Fitting an antibody Fv to a DUF4325 protein

The target is a DUF4325 domain-containing protein from Lachnospiraceae, and the sequence used may be just one domain of it.

Target: MVNIEIRIDVPDNVSIVAGPGPGRDAYKRNKHVIDIDCMNIISFPAHVNRIIGSFFTGFFEELRKNMTPGEIKEHFAFEESMQCYESAMQAFNKYIADNE

The site centers on a target loop, I34 to C38, which carries the acidic D35 and D37. Around it lie the N-terminal residues, helical K31 to V33, and a largely helical stretch from L63 to H75 that includes E71 and E74. All the complexes are models, and every outcome is a prediction drawn from them rather than a measurement.

Starting Fv: VH: QVQLQHSGGGLEQPGGSLRISCAASGFTYKYYRTSWVRQAPGKGLQWVSTISEDSGITHYADSVRGRFTVSRDTSKNMVYLQMNSLRVEDTALYYCVKIYPGKQFWGQGTLVTVSS VL: DIQMTQSPATLSVSPGETVTLSCRASQSIGYNLAWYRHKAGQAPMILVSGASNLASGAPARFSGSGYGTEFTLTITSLQSEDFAVYYCLQKDDYTRTFGQGTKVEVK

Computed backbone of the complex, before any changes:
Amino acid sequence: MVNIEIRIDVPDNVSIVAGPGPGRDAYKRNKHVIDIDCMNIISFPAHVNRIIGSFFTGFFEELRKNMTPGEIKEHFAFEESMQCYESAMQAFNKYIADNE
Amino acid sequence: QVQLQHSGGGLEQPGGSLRISCAASGFTYKYYRTSWVRQAPGKGLQWVSTISEDSGITHYADSVRGRFTVSRDTSKNMVYLQMNSLRVEDTALYYCVKIYPGKQFWGQGTLVTVSS
Amino acid sequence: DIQMTQSPATLSVSPGETVTLSCRASQSIGYNLAWYRHKAGQAPMILVSGASNLASGAPARFSGSGYGTEFTLTITSLQSEDFAVYYCLQKDDYTRTFGQGTKVEVK
């Protein structure tokens, strides 16, 4: 199994990650690492406490041109050891449900 | 365990048509892609086409676009490659590849020969 | 389609040697490159994805590097199963292009 690590850069003074703009920027910085044939494991830095679903709206915008929400759900996961894991999972699951 | 069964293949004349297929057993994933990859005698690997199981979105190599059509029958776990306007250079062993994140399953291939 | 050029076409080496294989893309593909090993009579095996990420189940003696248009695969201490044909594959978009292959054969 091939896992691709996607590390999201977040400024040190930002503890809540939100918005389609920051999502699109994160995608642009990572688009050449993302591999749709692999499991892509997303992680946020330890100082991040909360993820809002609008971040994923921006992050997945380009990928949604060729991938359904179900495909995205199966191609992306989160680093289980990161501080904001539960928040990221909740925001991601809501994003997937809202876009079905 | 996943098993991929190829069918179809054989001999055809230039300009002719042929349909090859790939059936999966033991494959329970829903959100995956299927690629056709071919290898001509004495040549390297060449990607031919891909279909996304969930969306049905397809992509083709330039060399086959407009002549080949990939399709699926979700209820039967089948993927097909319809090959029209066959050329001698389409002669190859055609592999079916099931791609699920972090996992790839390759069939044994089926031989397609195009000659007068 | 993006063209991928591999070099050398054939490499004759002895077991235990360290070798480096090269792959060049006709335009930048970022890190979107995979390496495969194809032994006769077997299905191709993915070794590396994302230019440098070792695939699960691939031996640790394989390592990849590169960005943009130039990529390498290094095999340290070649084993008997490593005498095979190696392919790079570009994955920058939804199309795919294999290089023509590098045959690694015993000297």
């Amino acid at each position: 199994m091939v896992n691709i690590e996607i590390r999201i850069d977040v400024p040190d003074n930002v503890s809540i990650v939100a918005g389609p703009g920051p999502g699109r920027d994160a995608y642009k910085r990572n688009k050449h690492v993302i591999d749709i044939d692999c499991m892509n494991i997303i992680s946020f830095p330890a100082h991040v406490n909360r993820i809002i679903g609008s971040f994923f709206t921006g992050f997945f915008e380009e990928l949604r041109k060729n991938m359904t929400p179900g495909e995205i759900k199966e191609h992306f996961a989160f680093e289980e050891s990161m501080q904001c894991y539960e928040s990221a999972m909740q925001a991601f699951n809501k994003y997937i449900a809202d876009n079905e | 365990q996943v098993q991929l069964q190829h069918s179809g293949g054989g001999l055809e004349q230039p300009g002719g048509s042929l349909r090859i297929s790939c059936a999966a057993s033991g494959f329970t994933y829903k959100y995956y892609r299927t690629s056709w990859v071919r290898q001509a005698p004495g040549k390297g690997l060449q990607w031919v086409s891909t279909i996304s199981e969930d969306s049905g979105i397809t992509h083709y190599a330039d060399s086959v676009r407009g002549r080949f059509t990939v399709s699926r029958d979700t209820s039967k776990n089948m993927v097909y490659l319809q090959m029209n306007s066959l050329r001698v250079e389409d002669t190859a062993l055609y592999y079916c590849v099931k791609i699920y994140p972090g996992k790839q399953f390759w069939g044994q291939g089926t031989l397609v020969t195009v000659s007068s | 389609d993006i063209q991928m050029t591999q070099s050398p076409a054939t490499l004759s080496v002895s077991p235990g040697e360290t070798v480096t294989l090269s792959c060049r893309a006709s335009q930048s593909i970022g890190y979107n490159l995979a390496w495969y090993r194809h032994k006769a009579g077997q299905a191709p095996m993915i070794l590396v994805s994302g230019a440098s990420n070792l695939a699960s189940g691939a031996p640790a003696r394989f390592s990849g590097s590169g960005y943009g248009t130039e990529f390498t695969l290094t095999i340290t201490s070649l084993q008997s199963e490593d005498f095979a044909v190696y392919y790079c594959l570009q994955k920058d978009d939804y199309t795919r292009t294999f290089g023509q292959g590098t045959k690694v054969e015993v000297k």

Numbering is sequential along each chain, and binder residues are marked heavy or light. Each variant is compared with the baseline, the best design so far.

The first variant is heavy Y31N + heavy P101W + light G50K + light K91R. Heavy Y31 packs on target G70, E71 and E74, and heavy P101 on C38, M39 and H75. Light G50 grazes target D35, while light K91 forms salt bridges to D35 and D37. The calculation strongly disfavors the set and finds no reliable pose. Large side chains replacing proline and glycine may crowd the interface, but no single change can be blamed.

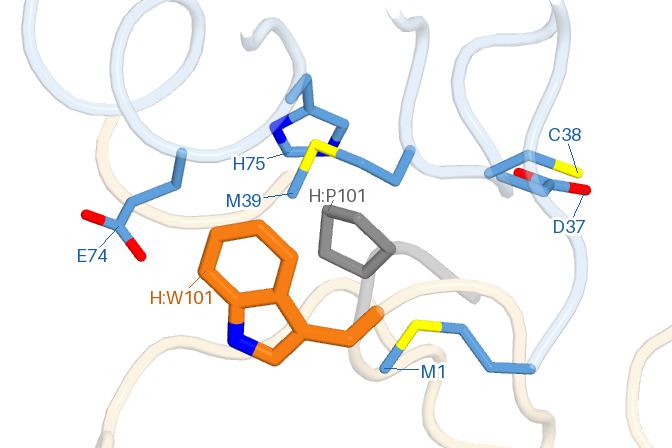
Heavy P101W laid onto the baseline pose near target C38, M39 and H75, with the old side chain gray, the new one orange and target residues blue. These views use one predicted model apiece and draw its polar contacts as dashes; the text counts only contacts that most of the models share.

Light D92G removes a carboxylate that hydrogen-bonds to target H32. This alone is predicted to destabilize the complex severely, leaving its geometry uncertain. Glycine cannot make that side-chain bond and may also loosen light CDR3.

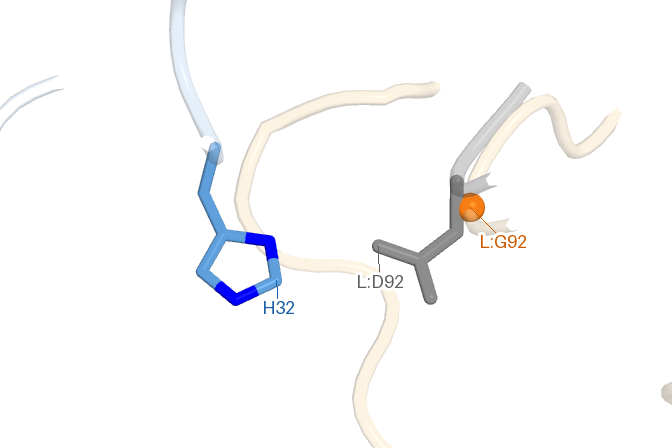
Light D92G laid onto the baseline pose beside target H32.

Heavy S52I replaces a serine that only brushes target E71. Predicted binding diminishes sharply. The isoleucine packs on target N66, while heavy R33 gains a salt bridge to target E71 and loses its hydrogen bond to the I36 backbone. The added bulk seems to push the arginine out of a better arrangement.

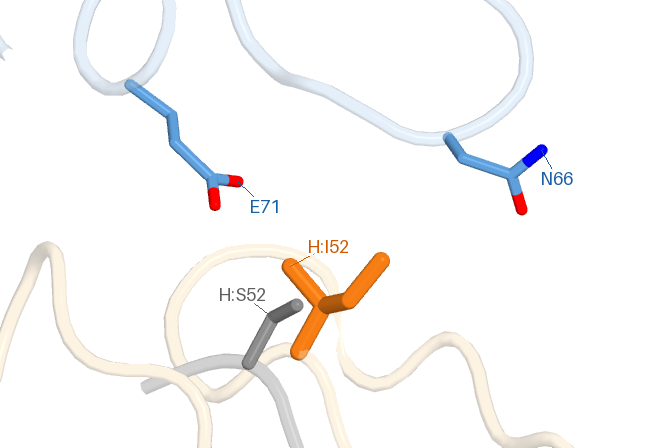
Heavy S52I with target N66 and E71.

Next is heavy R33L + heavy P101Y + light N53I + light K91R. Heavy R33 holds target I36 and pairs with D37, light N53 skims target I4, and heavy P101 and light K91 sit as before. The combination is heavily disfavored by the calculation, with no dependable pose. Losing a positive charge beside target D37 is one plausible cause, and an aromatic ring at heavy 101 another.

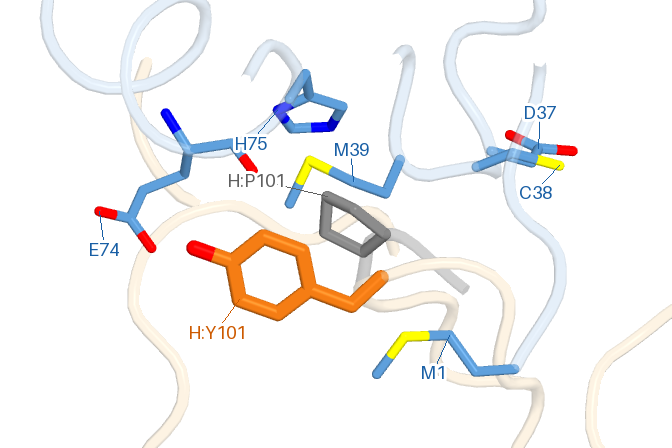
Heavy P101Y laid onto the baseline pose near target C38, M39 and H75.

In light N32H + light S52N, the old asparagine packs on target H32 and the serine makes no lasting contact. The pair is predicted to boost binding and becomes the baseline. The new histidine keeps that packing and hydrogen-bonds to the target backbone at K31, H32 and I34, and light Y67 now rests on target H32 as well. Light N52 stays clear of the target, so the histidine is the likelier contributor, though it is never tried alone.

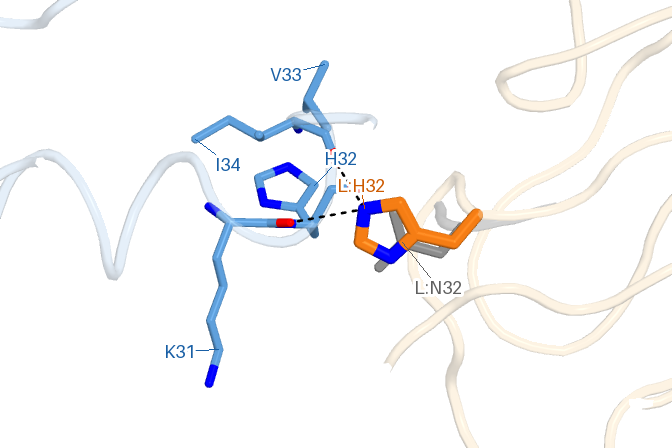
Light N32H with target K31, H32, V33 and I34.

Light K91H exchanges the lysine bridging target D35 and D37 for a shorter, mostly neutral side chain. It is predicted to stabilize the complex and is carried forward. The histidine hydrogen-bonds to and packs on target D35, which light H32 now also touches. Light S49 gives up its bond to target D35 and packs on V2. With heavy R33 and light R96 already paired to target D37, a snug ring may be worth more here than another charge.

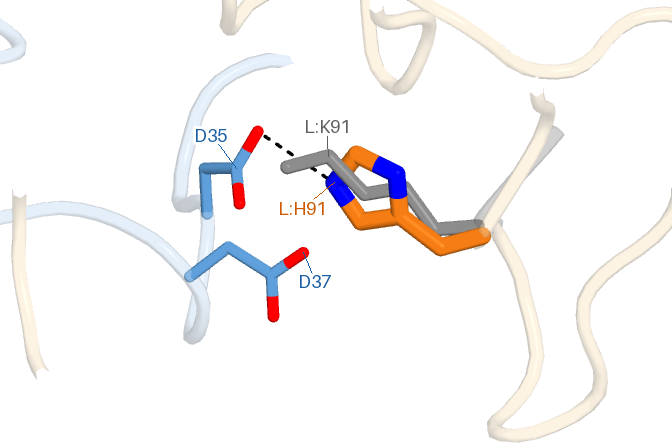
Light K91H with target D35 and D37.

Heavy Y31V + heavy D54G trims the tyrosine lying on target G70, E71 and E74, and an aspartate that bonds to T68 but sits near the like-charged E71. Predicted binding is essentially unchanged, so the baseline stays. The valine has no steady contact and the glycine just reaches target T68. Relief of charge repulsion may offset the lost contacts, or neither original residue may contribute much.

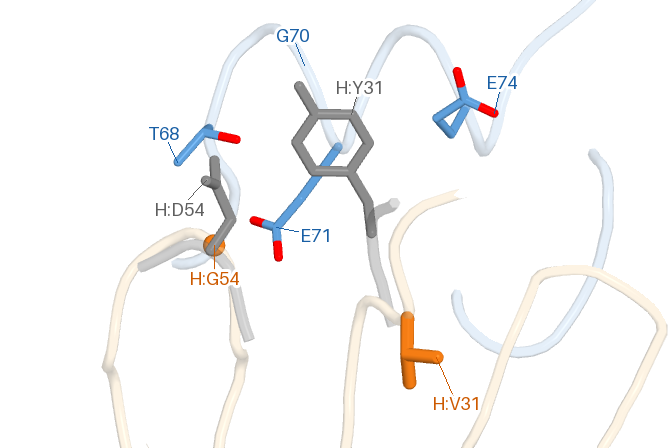
Heavy Y31V + heavy D54G with target T68, G70, E71 and E74.

Heavy R33P + heavy S55T + light G30A + light Y94T alters the arginine on target I36 and D37 and the tyrosine on I36 and N66. Heavy S55 makes only glancing contact with target N66, T68 and E71, as light G30 does with target H32. The calculation strongly disfavors this variant and cannot place it with confidence. Shortening heavy 33 and light 94 together probably leaves target I36 uncovered.

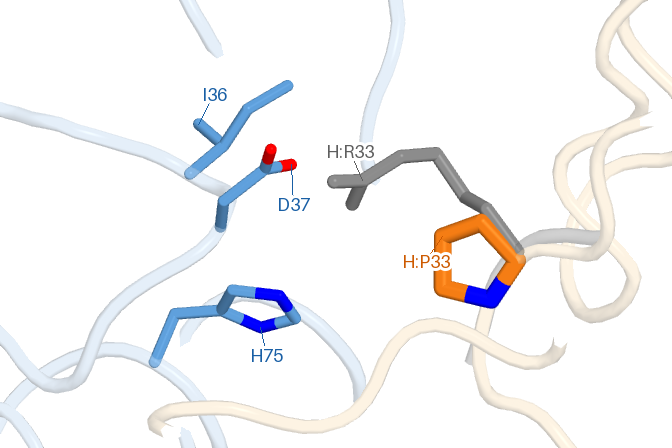
Heavy R33P laid onto the baseline pose near target I36, D37 and H75.

Heavy Y31W enlarges the ring resting on target G70, E71 and E74. It is predicted to diminish binding greatly. Tryptophan keeps target G70 and E74 but loses E71. Since valine was tolerated alongside heavy D54G, lost contact hardly explains so large a drop; the broad indole may simply fit badly.

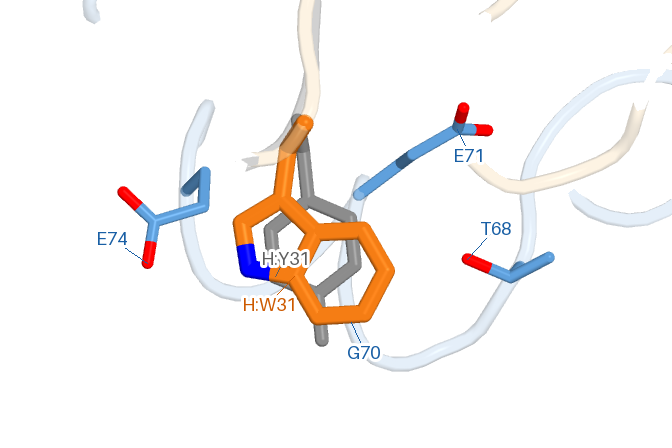
Heavy Y31W with target G70, E71 and E74.

Heavy Y31W + heavy R33Y + heavy D54E + heavy I57V repeats that change and also replaces the arginine at target I36 and D37, the aspartate at T68 and the isoleucine on N66. A large destabilization is predicted, and no trustworthy pose emerges. The tryptophan is already costly alone, so this says little about the other changes.

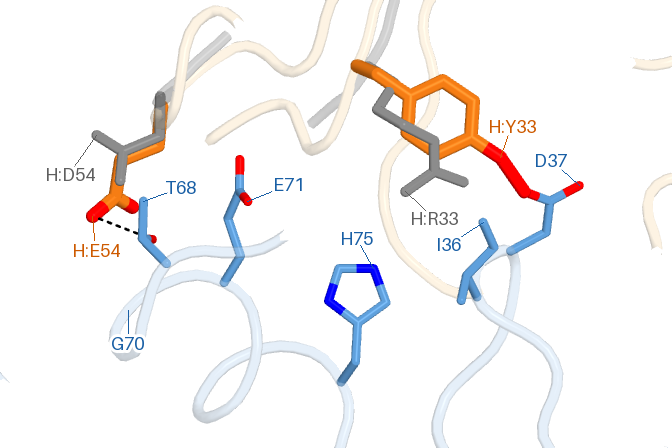
Heavy R33Y + heavy D54E with target I36, D37, T68 and E71.

In heavy Y31R + heavy T58P + heavy K103S + light D93N, only the tyrosine has substantial target contact, on G70, E71 and E74, while the lysine grazes M1. The calculation favors the set, which becomes the baseline. Heavy R31 keeps the packing and adds a salt bridge and a backbone hydrogen bond to target E74. Heavy S52 now bonds to target E71, and heavy Y100 packs on E74. The other new residues make no steady contact. Arginine meeting an acidic helix is the natural explanation, though its companions may help by altering loop shape or charge.

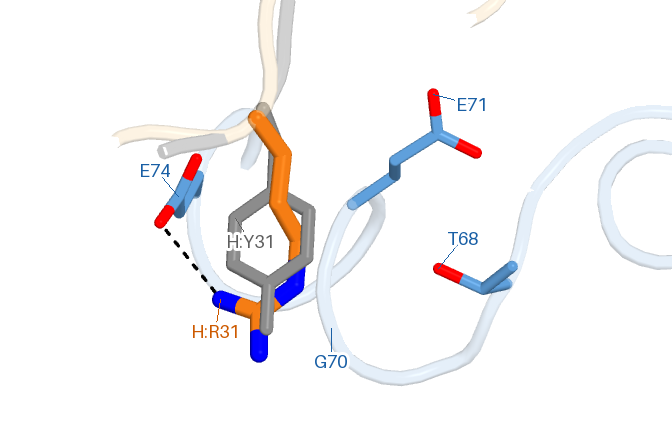
Heavy Y31R with target G70, E71 and E74.

Light R96K swaps one base for another in a salt bridge to target D37. The change is predicted to diminish binding and is dropped. Lysine still makes the bridge, so charge is evidently not everything; arginine's flat guanidinium may meet the carboxylate with better geometry.

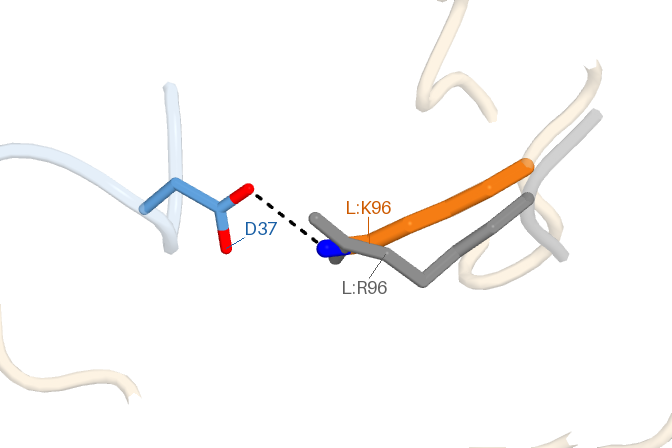
Light R96K with target D37.

Heavy R31E + heavy Q104R + light Y94L + light R96L changes the arginines paired with target E74 and D37, a glutamine barely reaching D37, and the tyrosine on I36 and N66. The complex is predicted to be greatly destabilized, with no credible pose. A glutamate facing the acidic helix and a leucine facing target D37 are both likely liabilities.

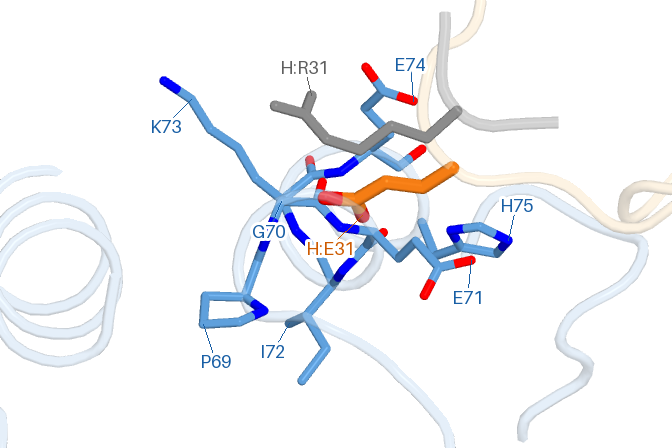
Heavy R31E laid onto the baseline pose near target G70, E71 and E74.

Another variant is heavy K30Y + heavy S52E + heavy Y100R + light Y94V. The lysine skirts target E74, the serine bonds to E71, heavy Y100 bonds to and packs on E74, and light Y94 covers I36 and N66. It is strongly disfavored by the calculation, and its placement is unresolved. Glutamate at heavy 52 would bring both bulk and like charge to target E71, although the other changes may share the cost.

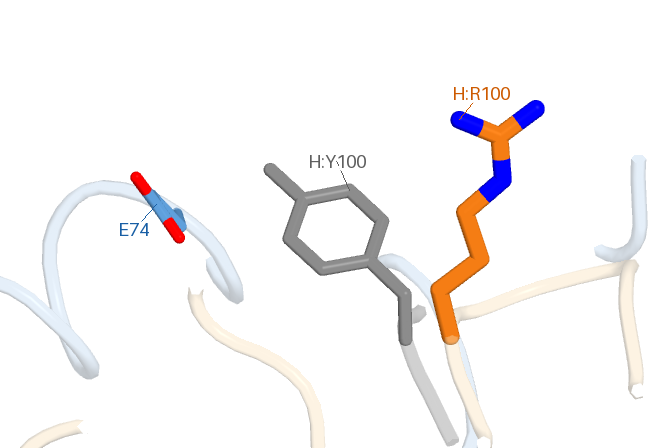
Heavy Y100R laid onto the baseline pose beside target E74.

Light Y94F removes just the hydroxyl from the ring on target I36 and N66. The calculation is indifferent, and tyrosine stays. Phenylalanine keeps those contacts and also reaches target L63 and M67. The ring seems to suffice in this partly hydrophobic patch, and the wider contact brings no predicted gain.

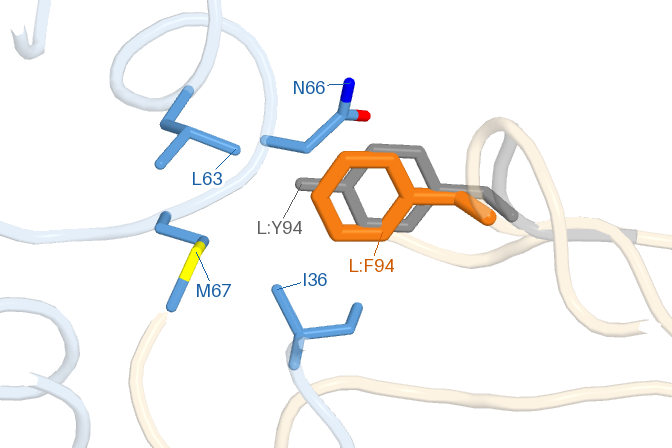
Light Y94F with target I36, L63, N66 and M67.

Heavy R31Y + heavy D54E + heavy I57N + heavy Y100H alters the arginine and tyrosine on target E74, the aspartate on T68 and the isoleucine on N66. Together they are predicted to destabilize the complex. The restored tyrosine packs without bonding to target E74, heavy E54 still bonds to T68 and sits near E71, and heavy N57 and H100 hardly reach the target. A new backbone bond from heavy G102 to target V2 apparently cannot make up for the looser hold on E74 and N66.

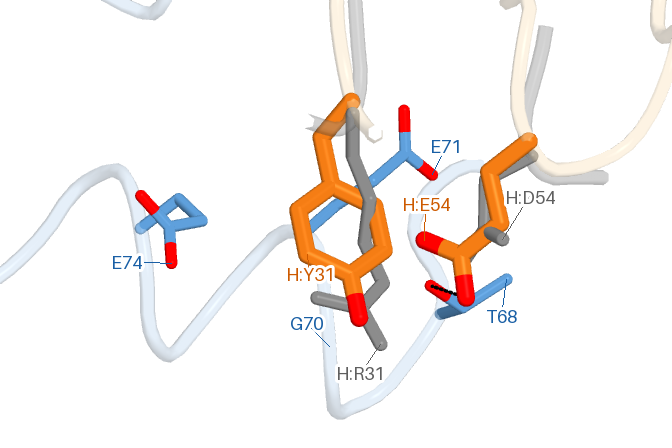
Heavy R31Y + heavy D54E with target T68, G70, E71 and E74.

Heavy S55D + heavy H59W + light G50R + light A55S replaces a histidine bonded to target N66 and small residues lying near E71, D35 and V2. Predicted binding diminishes steeply, and no convincing pose is found. Tryptophan and arginine may not fit, and the aspartate adds negative charge near target E71.

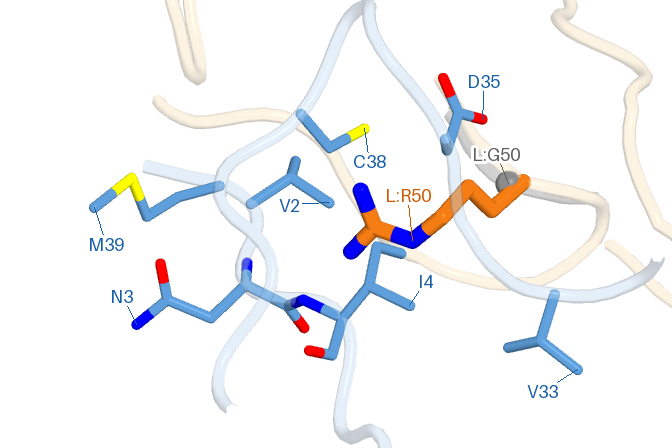
Light G50R laid onto the baseline pose near target V33, D35 and C38.

The best design therefore carries heavy Y31R + heavy T58P + heavy K103S + light N32H + light S52N + light K91H + light D93N. The calculation favors it far above the start and models its interface with confidence.

Final Fv: VH: QVQLQHSGGGLEQPGGSLRISCAASGFTYKRYRTSWVRQAPGKGLQWVSTISEDSGIPHYADSVRGRFTVSRDTSKNMVYLQMNSLRVEDTALYYCVKIYPGSQFWGQGTLVTVSS VL: DIQMTQSPATLSVSPGETVTLSCRASQSIGYHLAWYRHKAGQAPMILVSGANNLASGAPARFSGSGYGTEFTLTITSLQSEDFAVYYCLQHDNYTRTFGQGTKVEVK

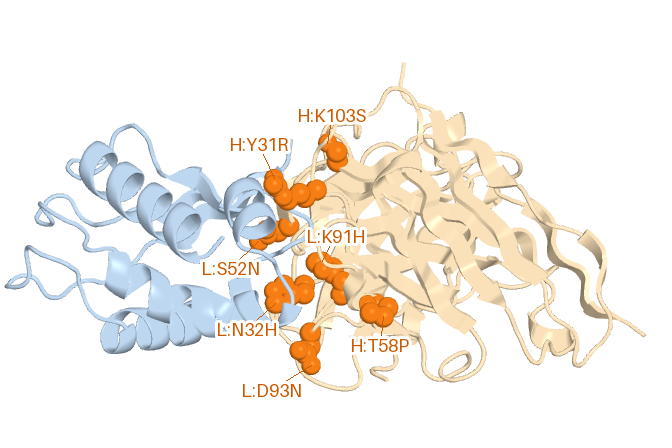
The final complex, with the target pale blue, the binder pale orange and side chains that differ from the start as orange spheres.

The predictions favor a binder that meets the target's acids with well-fitted partners: arginines at heavy 33 and light 96 for D37, arginine at heavy 31 and tyrosine at heavy 100 for E74, and histidine at light 91 for D35. They also favor histidine at light 32 against the target backbone, a small serine at heavy 52 beside target E71, and tyrosine or phenylalanine at light 94 over target I36 and N66.

The clearest things to avoid are tryptophan at heavy 31, isoleucine at heavy 52, lysine at light 96 and glycine at light 92, although light D92's bond to target H32 is absent from the final model. On weaker evidence, from combined changes only, the predictions also discourage replacing heavy R33, enlarging heavy P101 or light G50, and adding acids near target E71 and E74.